User: The target is the ATP synthase F1 complex delta/epsilon subunit N-terminal domain-containing protein from the Patescibacteria group.

Target sequence: MSTSAKEFTVRVISPDERLWEGQAVSVSSENSAGKFDILPQHANFVTIIKNTPIVVRTATTGNKTLKYKNAVIVVNYNKVAIYAEL

Starting minibinder: EELSKEEELKVVIEAMKNLPGIEEGKALYIVYKAFRKEGISKEEFLKHVKGVAPKDALEWLLKKIDED

Predicted complex (target, then binder):
Amino acid sequence: MSTSAKEFTVRVISPDERLWEGQAVSVSSENSAGKFDILPQHANFVTIIKNTPIVVRTATTGNKTLKYKNAVIVVNYNKVAIYAEL
Amino acid sequence: EELSKEEELKVVIEAMKNLPGIEEGKALYIVYKAFRKEGISKEEFLKHVKGVAPKDALEWLLKKIDED
Repeated sequence: MSTSAKEFTVRVISPDERLWEGQAVSVSSENSAGKFDILPQHANFVTIIKNTPIVVRTATTGNKTLKYKNAVIVVNYNKVAIYAEL
Repeated sequence: EELSKEEELKVVIEAMKNLPGIEEGKALYIVYKAFRKEGISKEEFLKHVKGVAPKDALEWLLKKIDED
């Protein structure tokens, strides 16, 4: 069973270190406007997440739940960068 | 294909133009710290932000950087 066509790259970056990089099927969180989901065909987009879980769903290992004081999520085509402030 | 760090910075700054005012300053500072660790100088970062970010966001960013 193949899901590679339905995945995108996620990088999680902090000022001190690379936290994680991998393939995801979705990224979900909540900003000041409400809850949102990022899927493989998502338009380019930037948002700020404050003290709220960011859930990265993978095809193989289940969910990663990330929570930071502040984070900036940048969607650039099929790549998502999460810039975290601990 | 792989983007250079400068090209990646340009994409991020352009995308941030759609953020509301005060939140843009905070987002810029978070991204600034990340790009400094990646080797982007303060001057190079501010060159790309200048003229793109609202004056309030830029001023807030400059004060935060100076406090560091």

Advisor: Every structure and outcome here comes from computation, not from measurement.

User: The first design makes the binder substitutions E8A and E23D. E8 forms a salt bridge with target R11 and a hydrogen bond to Y83; E23 contacts target I48 and pairs with K50. What happens?

Advisor: Predicted affinity falls sharply, and no reliable binding arrangement emerges. Alanine removes a charge and aspartate shortens another's reach, so either could be responsible. The starting design remains the baseline.

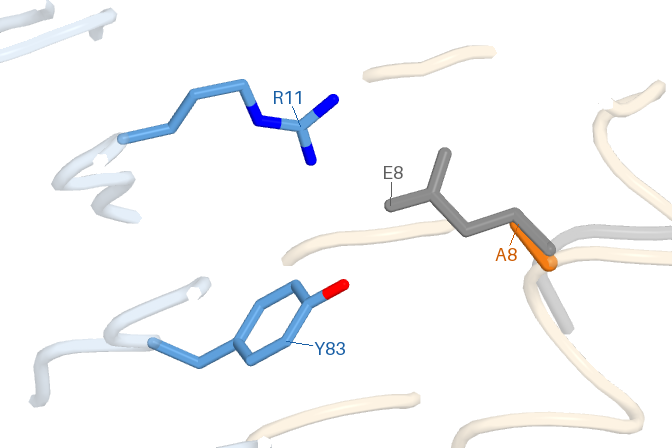
E8A overlaid on the earlier pose near target R11 and Y83, with the old side chain gray, the new orange and target residues blue. Throughout, dashed lines are the polar contacts of just the one model drawn; some don't hold up in repeat predictions, and the text doesn't count them.

User: What about L19Y with E23Y? Loop residue L19 rests against target V46 and I48, and E23 shares I48.

Advisor: Computed binding goes far down, leaving the binder's placement uncertain. Two aromatic rings may crowd this patch.

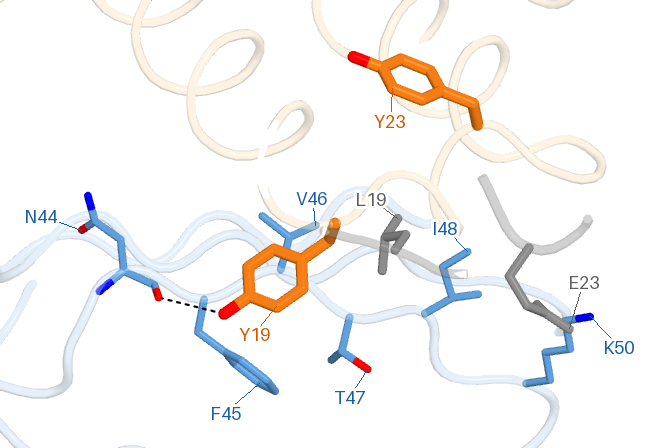
L19Y and E23Y beside target V46, I48 and K50.

User: And V11L, in helix 1, where valine touches target N76?

Advisor: It is predicted to be harmless, but gains nothing and is not kept. Leucine only grazes target N44, V46 and V75.

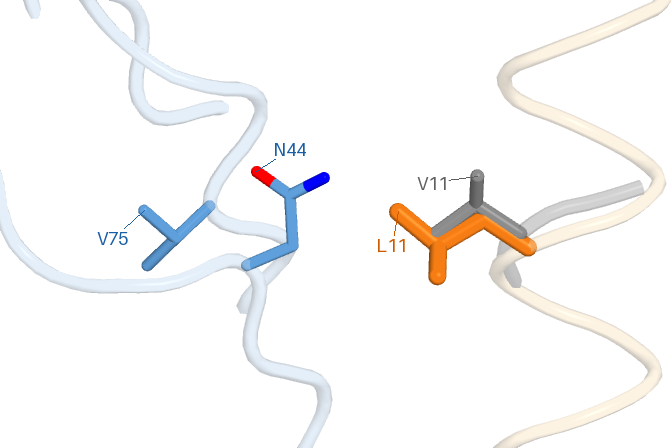
V11L near target N44 and V75, with the old binder overlaid on the new pose.

User: E38Q removes helix 2's salt bridge to target R18. How does that fare?

Advisor: Predicted affinity rises, making this the baseline. Q38 brushes target I13. A neutral amide may suit that hydrophobic neighbor, though the contacts do not clearly explain the gain.

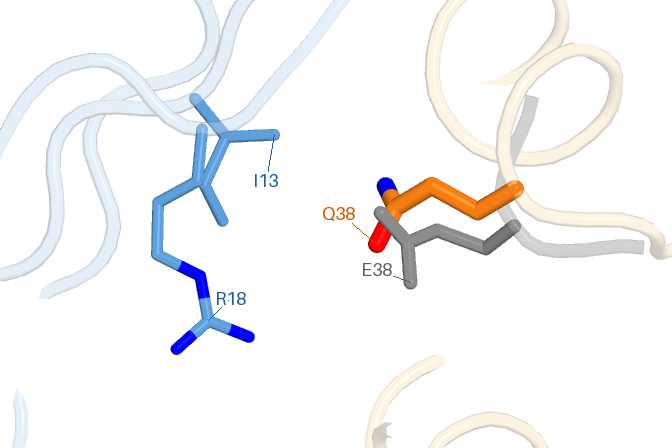
E38Q with target I13 and R18.

User: Next come E8K and L19S, changing the partners of target R11 and Y83, and of V46.

Advisor: The pair is predicted to be very harmful, with no dependable placement. Lysine probably repels target R11, while serine offers little hydrophobic surface.

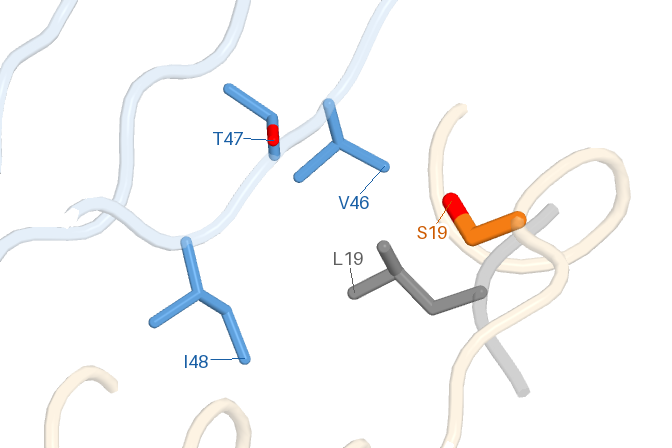
L19S overlaid on the earlier pose beside target V46, T47 and I48.

User: How about E2P and M16L? E2 lightly touches target R11, and M16 sits against target V46.

Advisor: Computed binding goes up, and both are kept. P2 skims target K79, and L16 skims target V46 and V72. Such faint contacts leave the gain unexplained.

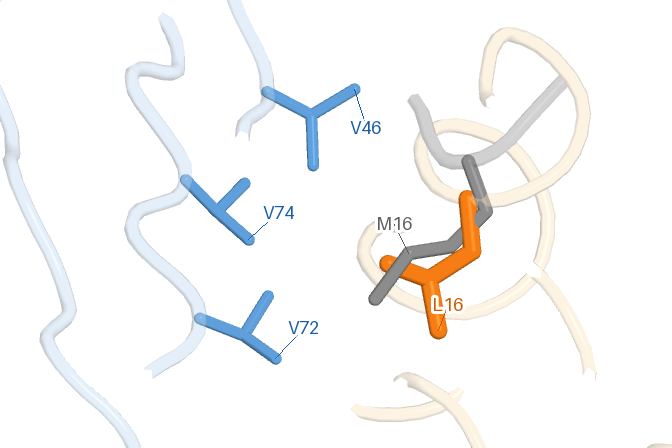
M16L near target V46, V72 and V74.

User: What of E1D with I30L? E1 grazes target K79, while I30 in helix 2 contacts target N70, V72, Y83, A84 and E85.

Advisor: This design is predicted to bind much more weakly. D1 still grazes K79, but L30 loses target Y83 and A84, suggesting that leucine's different branching fits poorly.

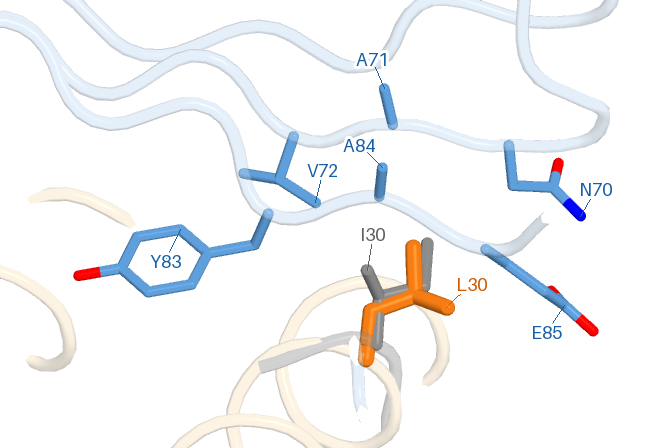
I30L among target N70, V72, Y83, A84 and E85.

User: And E1S with A15L? E1 is just within reach of target K79, as A15 is of target V46 and V74.

Advisor: Together they are predicted to boost binding, and they join the baseline. S1 has no stable contact, while L15 lies against target V74 and N76, probably filling space that alanine leaves empty.

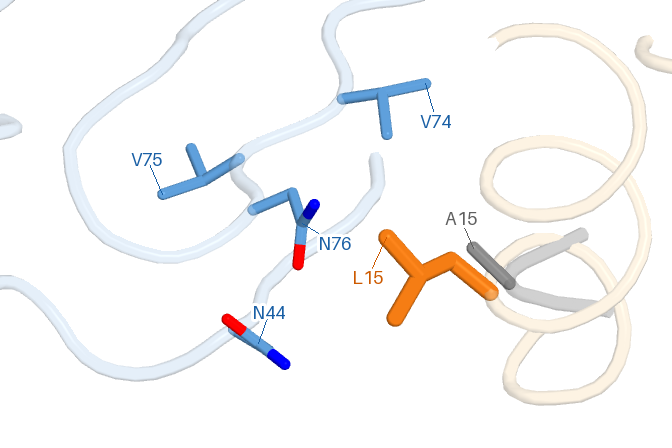
A15L beside target N44, V74 and N76.

User: E8I and A27M come next. E8 holds target R11 and Y83, and A27 nestles against target I48 and V72.

Advisor: Predicted affinity falls. The binder adopts a different pose, with I8 on target N76 and M27 on target N70, A71, V72, Y83 and E85. Methionine may be too large for the original fit, and position 8 also loses its charge.

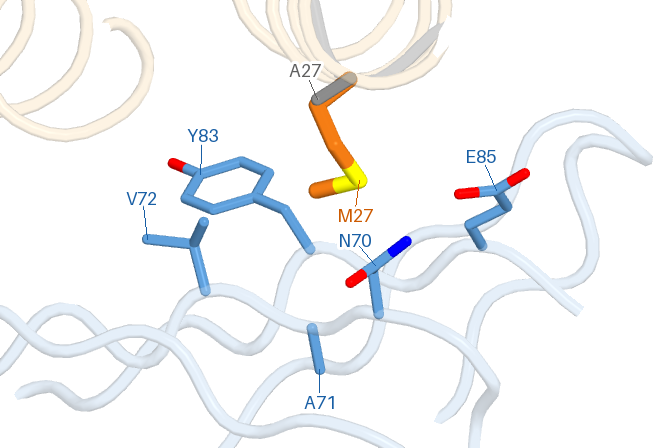
A27M near target N70, V72 and Y83, with the old binder overlaid on the new pose.

User: What if E8D and I30V shorten both the partner of target R11 and Y83 and the residue covering target N70, V72, Y83 and E85?

Advisor: Computed binding is essentially unchanged, so the baseline stays. V30 touches target V72, Y83 and A84, while D8 has no lasting contact. The salt bridge is thus dispensable here, perhaps offset by new packing from binder V12, V31 and K37.

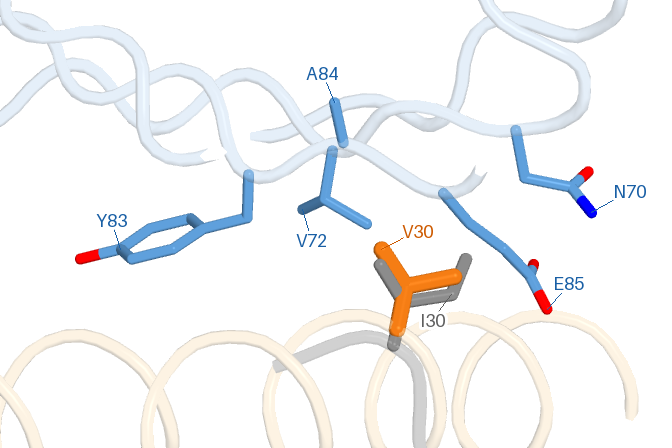
I30V with target V72, Y83 and A84.

User: How do E23L and A34D fare? E23 leans on target I48, and A34 on target Y83.

Advisor: They are predicted to diminish binding greatly. L23 still meets I48, but the pose shifts: D34 touches target I13 and pairs with R11, while binder E8 leaves R11 and Y83 for target K79. The new acid may compete with E8 and pull the binder out of register.

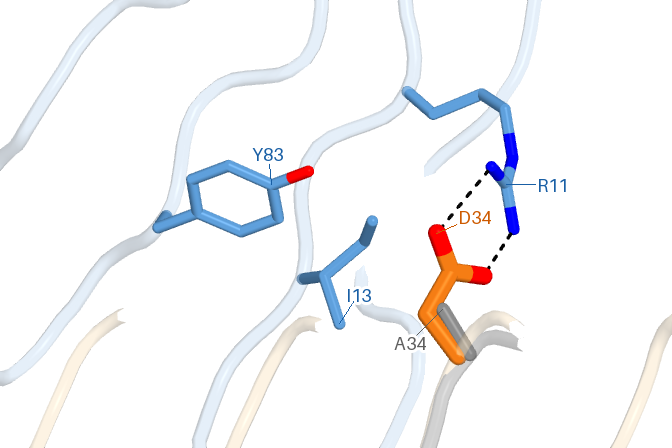
A34D near target R11, I13 and Y83, with the old binder overlaid on the new pose.

User: And L19S with F35W? L19 covers target V46 and I48, and F35 meets target Y83.

Advisor: Computed binding goes down. W35 retains Y83, but S19 only brushes V46, so lost hydrophobic packing in the loop is the likelier cause.

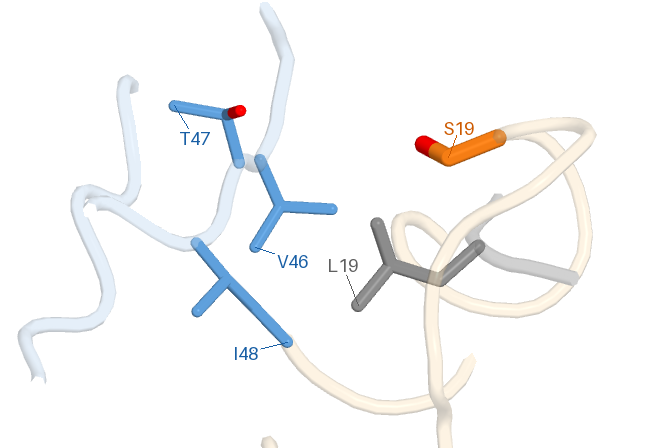
L19S beside target V46, T47 and I48.

User: What about L15K and E23H, where L15 contacts target V74 and N76, and E23 contacts target I48?

Advisor: The combination is predicted to be harmful. Both positions keep their partners, and K15 adds target N44 and a hydrogen bond to N76. However, binder A27 loses target I48 and V72, which may outweigh those additions.

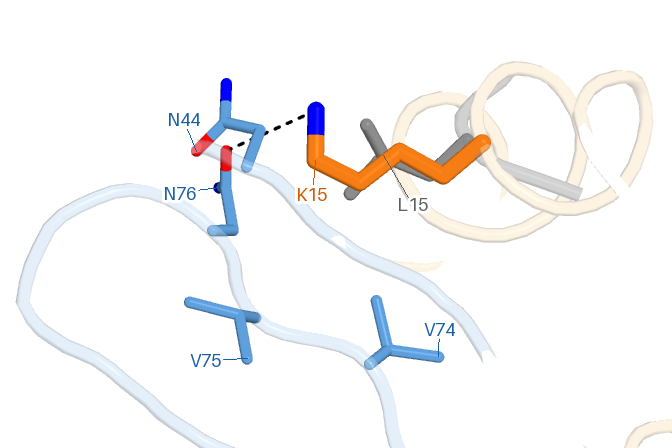
L15K with target N44, V74 and N76.

User: Next are K33R and Q38N. K33 skims target P15 and E85, and Q38 now rests on target I13.

Advisor: Predicted affinity holds steady, and neither is kept. R33 grazes P15 and N38 grazes I13, consistent with conservative substitutions at the interface's edge.

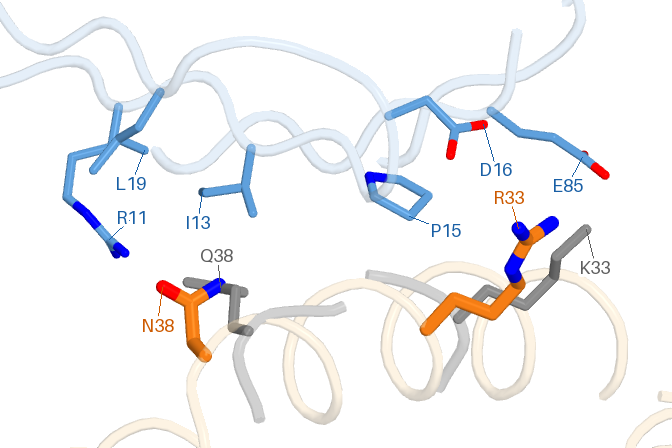
Q38N and K33R near target I13, P15 and E85.

User: What happens with E8R and L16F? E8 engages target R11 and Y83, while L16 lightly touches target V46 and V72.

Advisor: Computed binding goes down steeply, and no convincing complex forms. Arginine probably repels target R11, and phenylalanine's bulk may add strain.

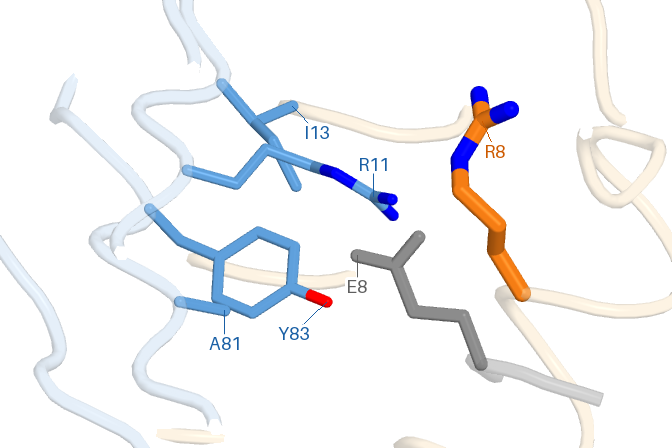
E8R beside target R11, I13 and Y83.

User: And I30T alone, at the position touching target N70, V72, Y83 and E85?

Advisor: The design is predicted to bind more weakly. T30 keeps V72 and hydrogen-bonds to E85, but loses N70 and Y83. Since similarly shaped valine is tolerated, threonine's polarity is the likely problem.

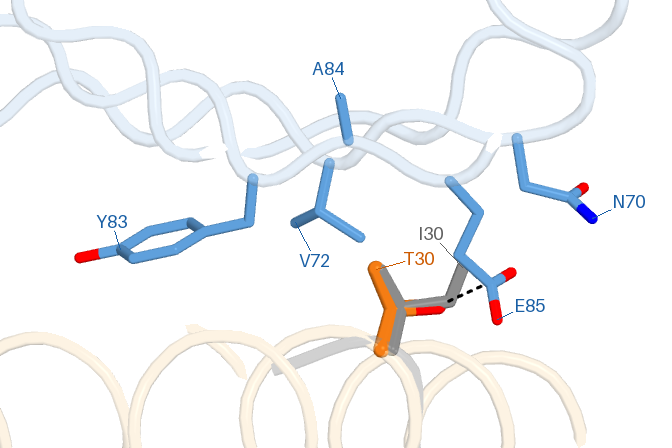
I30T among target N70, V72, Y83 and E85.

User: How about L16H with E23L? L16 brushes target V46 and V72, and E23 sits on target I48.

Advisor: Predicted affinity falls a long way. Neither new residue holds a contact, and binder A27 also loses I48. Polar histidine may suit the target's valines poorly, though E23L could contribute.

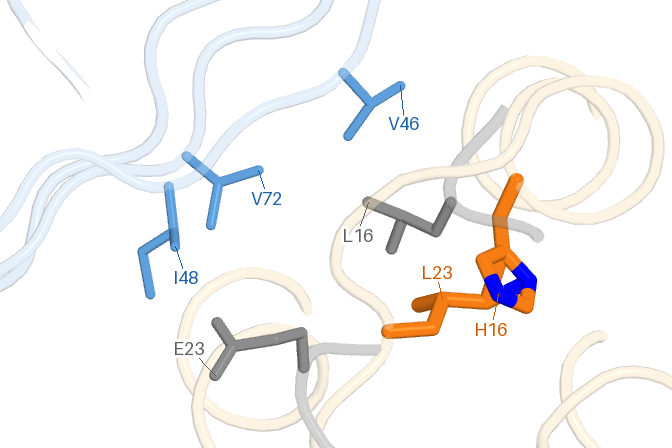
L16H and E23L near target V46, I48 and V72.

User: What of K10A and A34V? K10 has no stable target contact, and A34 touches target Y83.

Advisor: They are predicted to be helpful and enter the baseline. A10 stays off the interface, while V34 reaches target I13, S14 and P15 as well as Y83. That broader nonpolar contact probably explains the gain, even though binder Q38 loses I13.

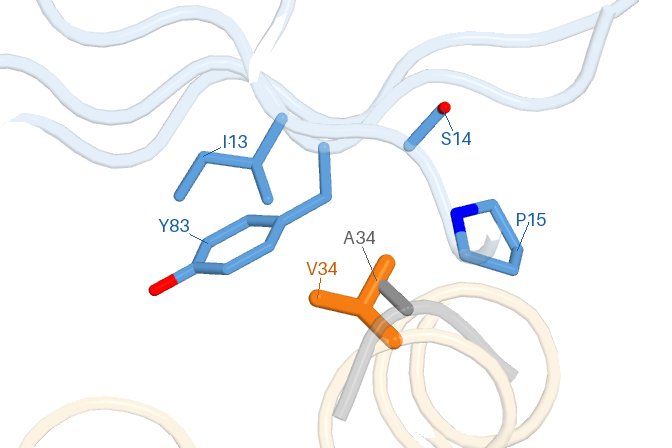
A34V with target I13, S14, P15 and Y83.

User: And P54S in a loop with D56E in helix 4? Neither original residue consistently touches the target.

Advisor: This design is predicted to bind more tightly and becomes the baseline. Neither new residue engages the target, so the contacts do not explain why.

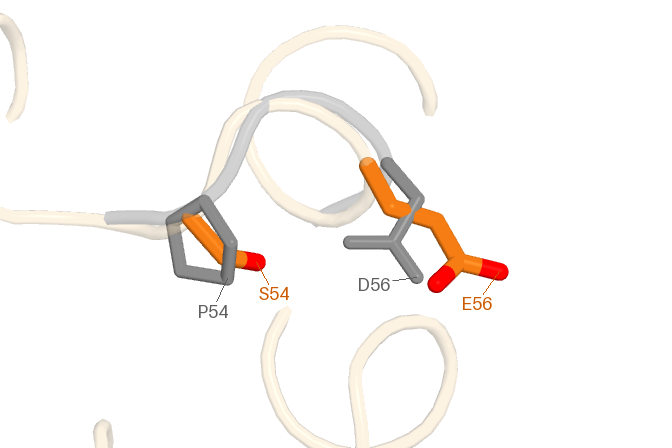
P54S and D56E, with no target residue close enough to draw.

User: Which design is best overall, and what does this target want?

Advisor: The best carries E1S, E2P, K10A, A15L, M16L, A34V, E38Q, P54S and D56E. Its interface is confidently modelled, and its predicted binding is far better than the starting design's.

Final sequence: SPLSKEEELAVVIELLKNLPGIEEGKALYIVYKVFRKQGISKEEFLKHVKGVASKEALEWLLKKIDED

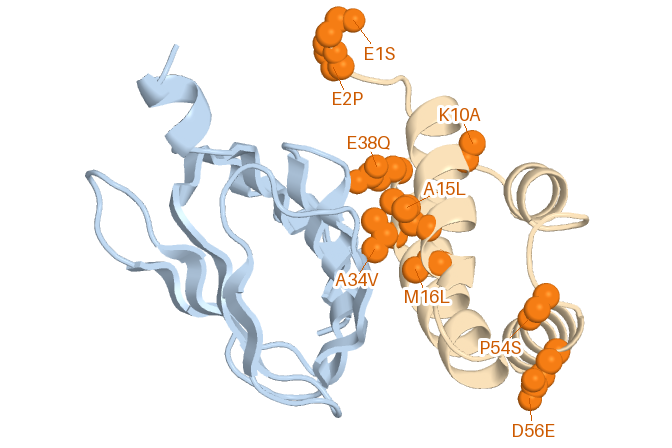
The final complex, with the target pale blue, the binder pale orange and side chains that differ from the start as orange spheres.

The predictions favor two helices and their connecting loop laying nonpolar side chains across the target's strands. Binder V11, V12 and L15 cover target N44, V74, N76 and Y83, while L16 and L19 cover target V46 and I48. Binder I30, V31, V34 and F35 surround target Y83. Around this core, binder E8 pairs with target R11, and binder K33 with target E85.

Most substitutions come in pairs, so individual preferences are inferences. The predictions lean toward an acid at binder position 8, leucine at 15, 16 and 19, glutamate at 23, a small residue at 27, isoleucine or valine at 30, valine at 34 and a neutral amide at 38. They argue against losing the negative charge at 8, placing polar residues at 15, 16, 19 or 30, adding bulk at 27, using leucine at 30, or putting an acid at 34.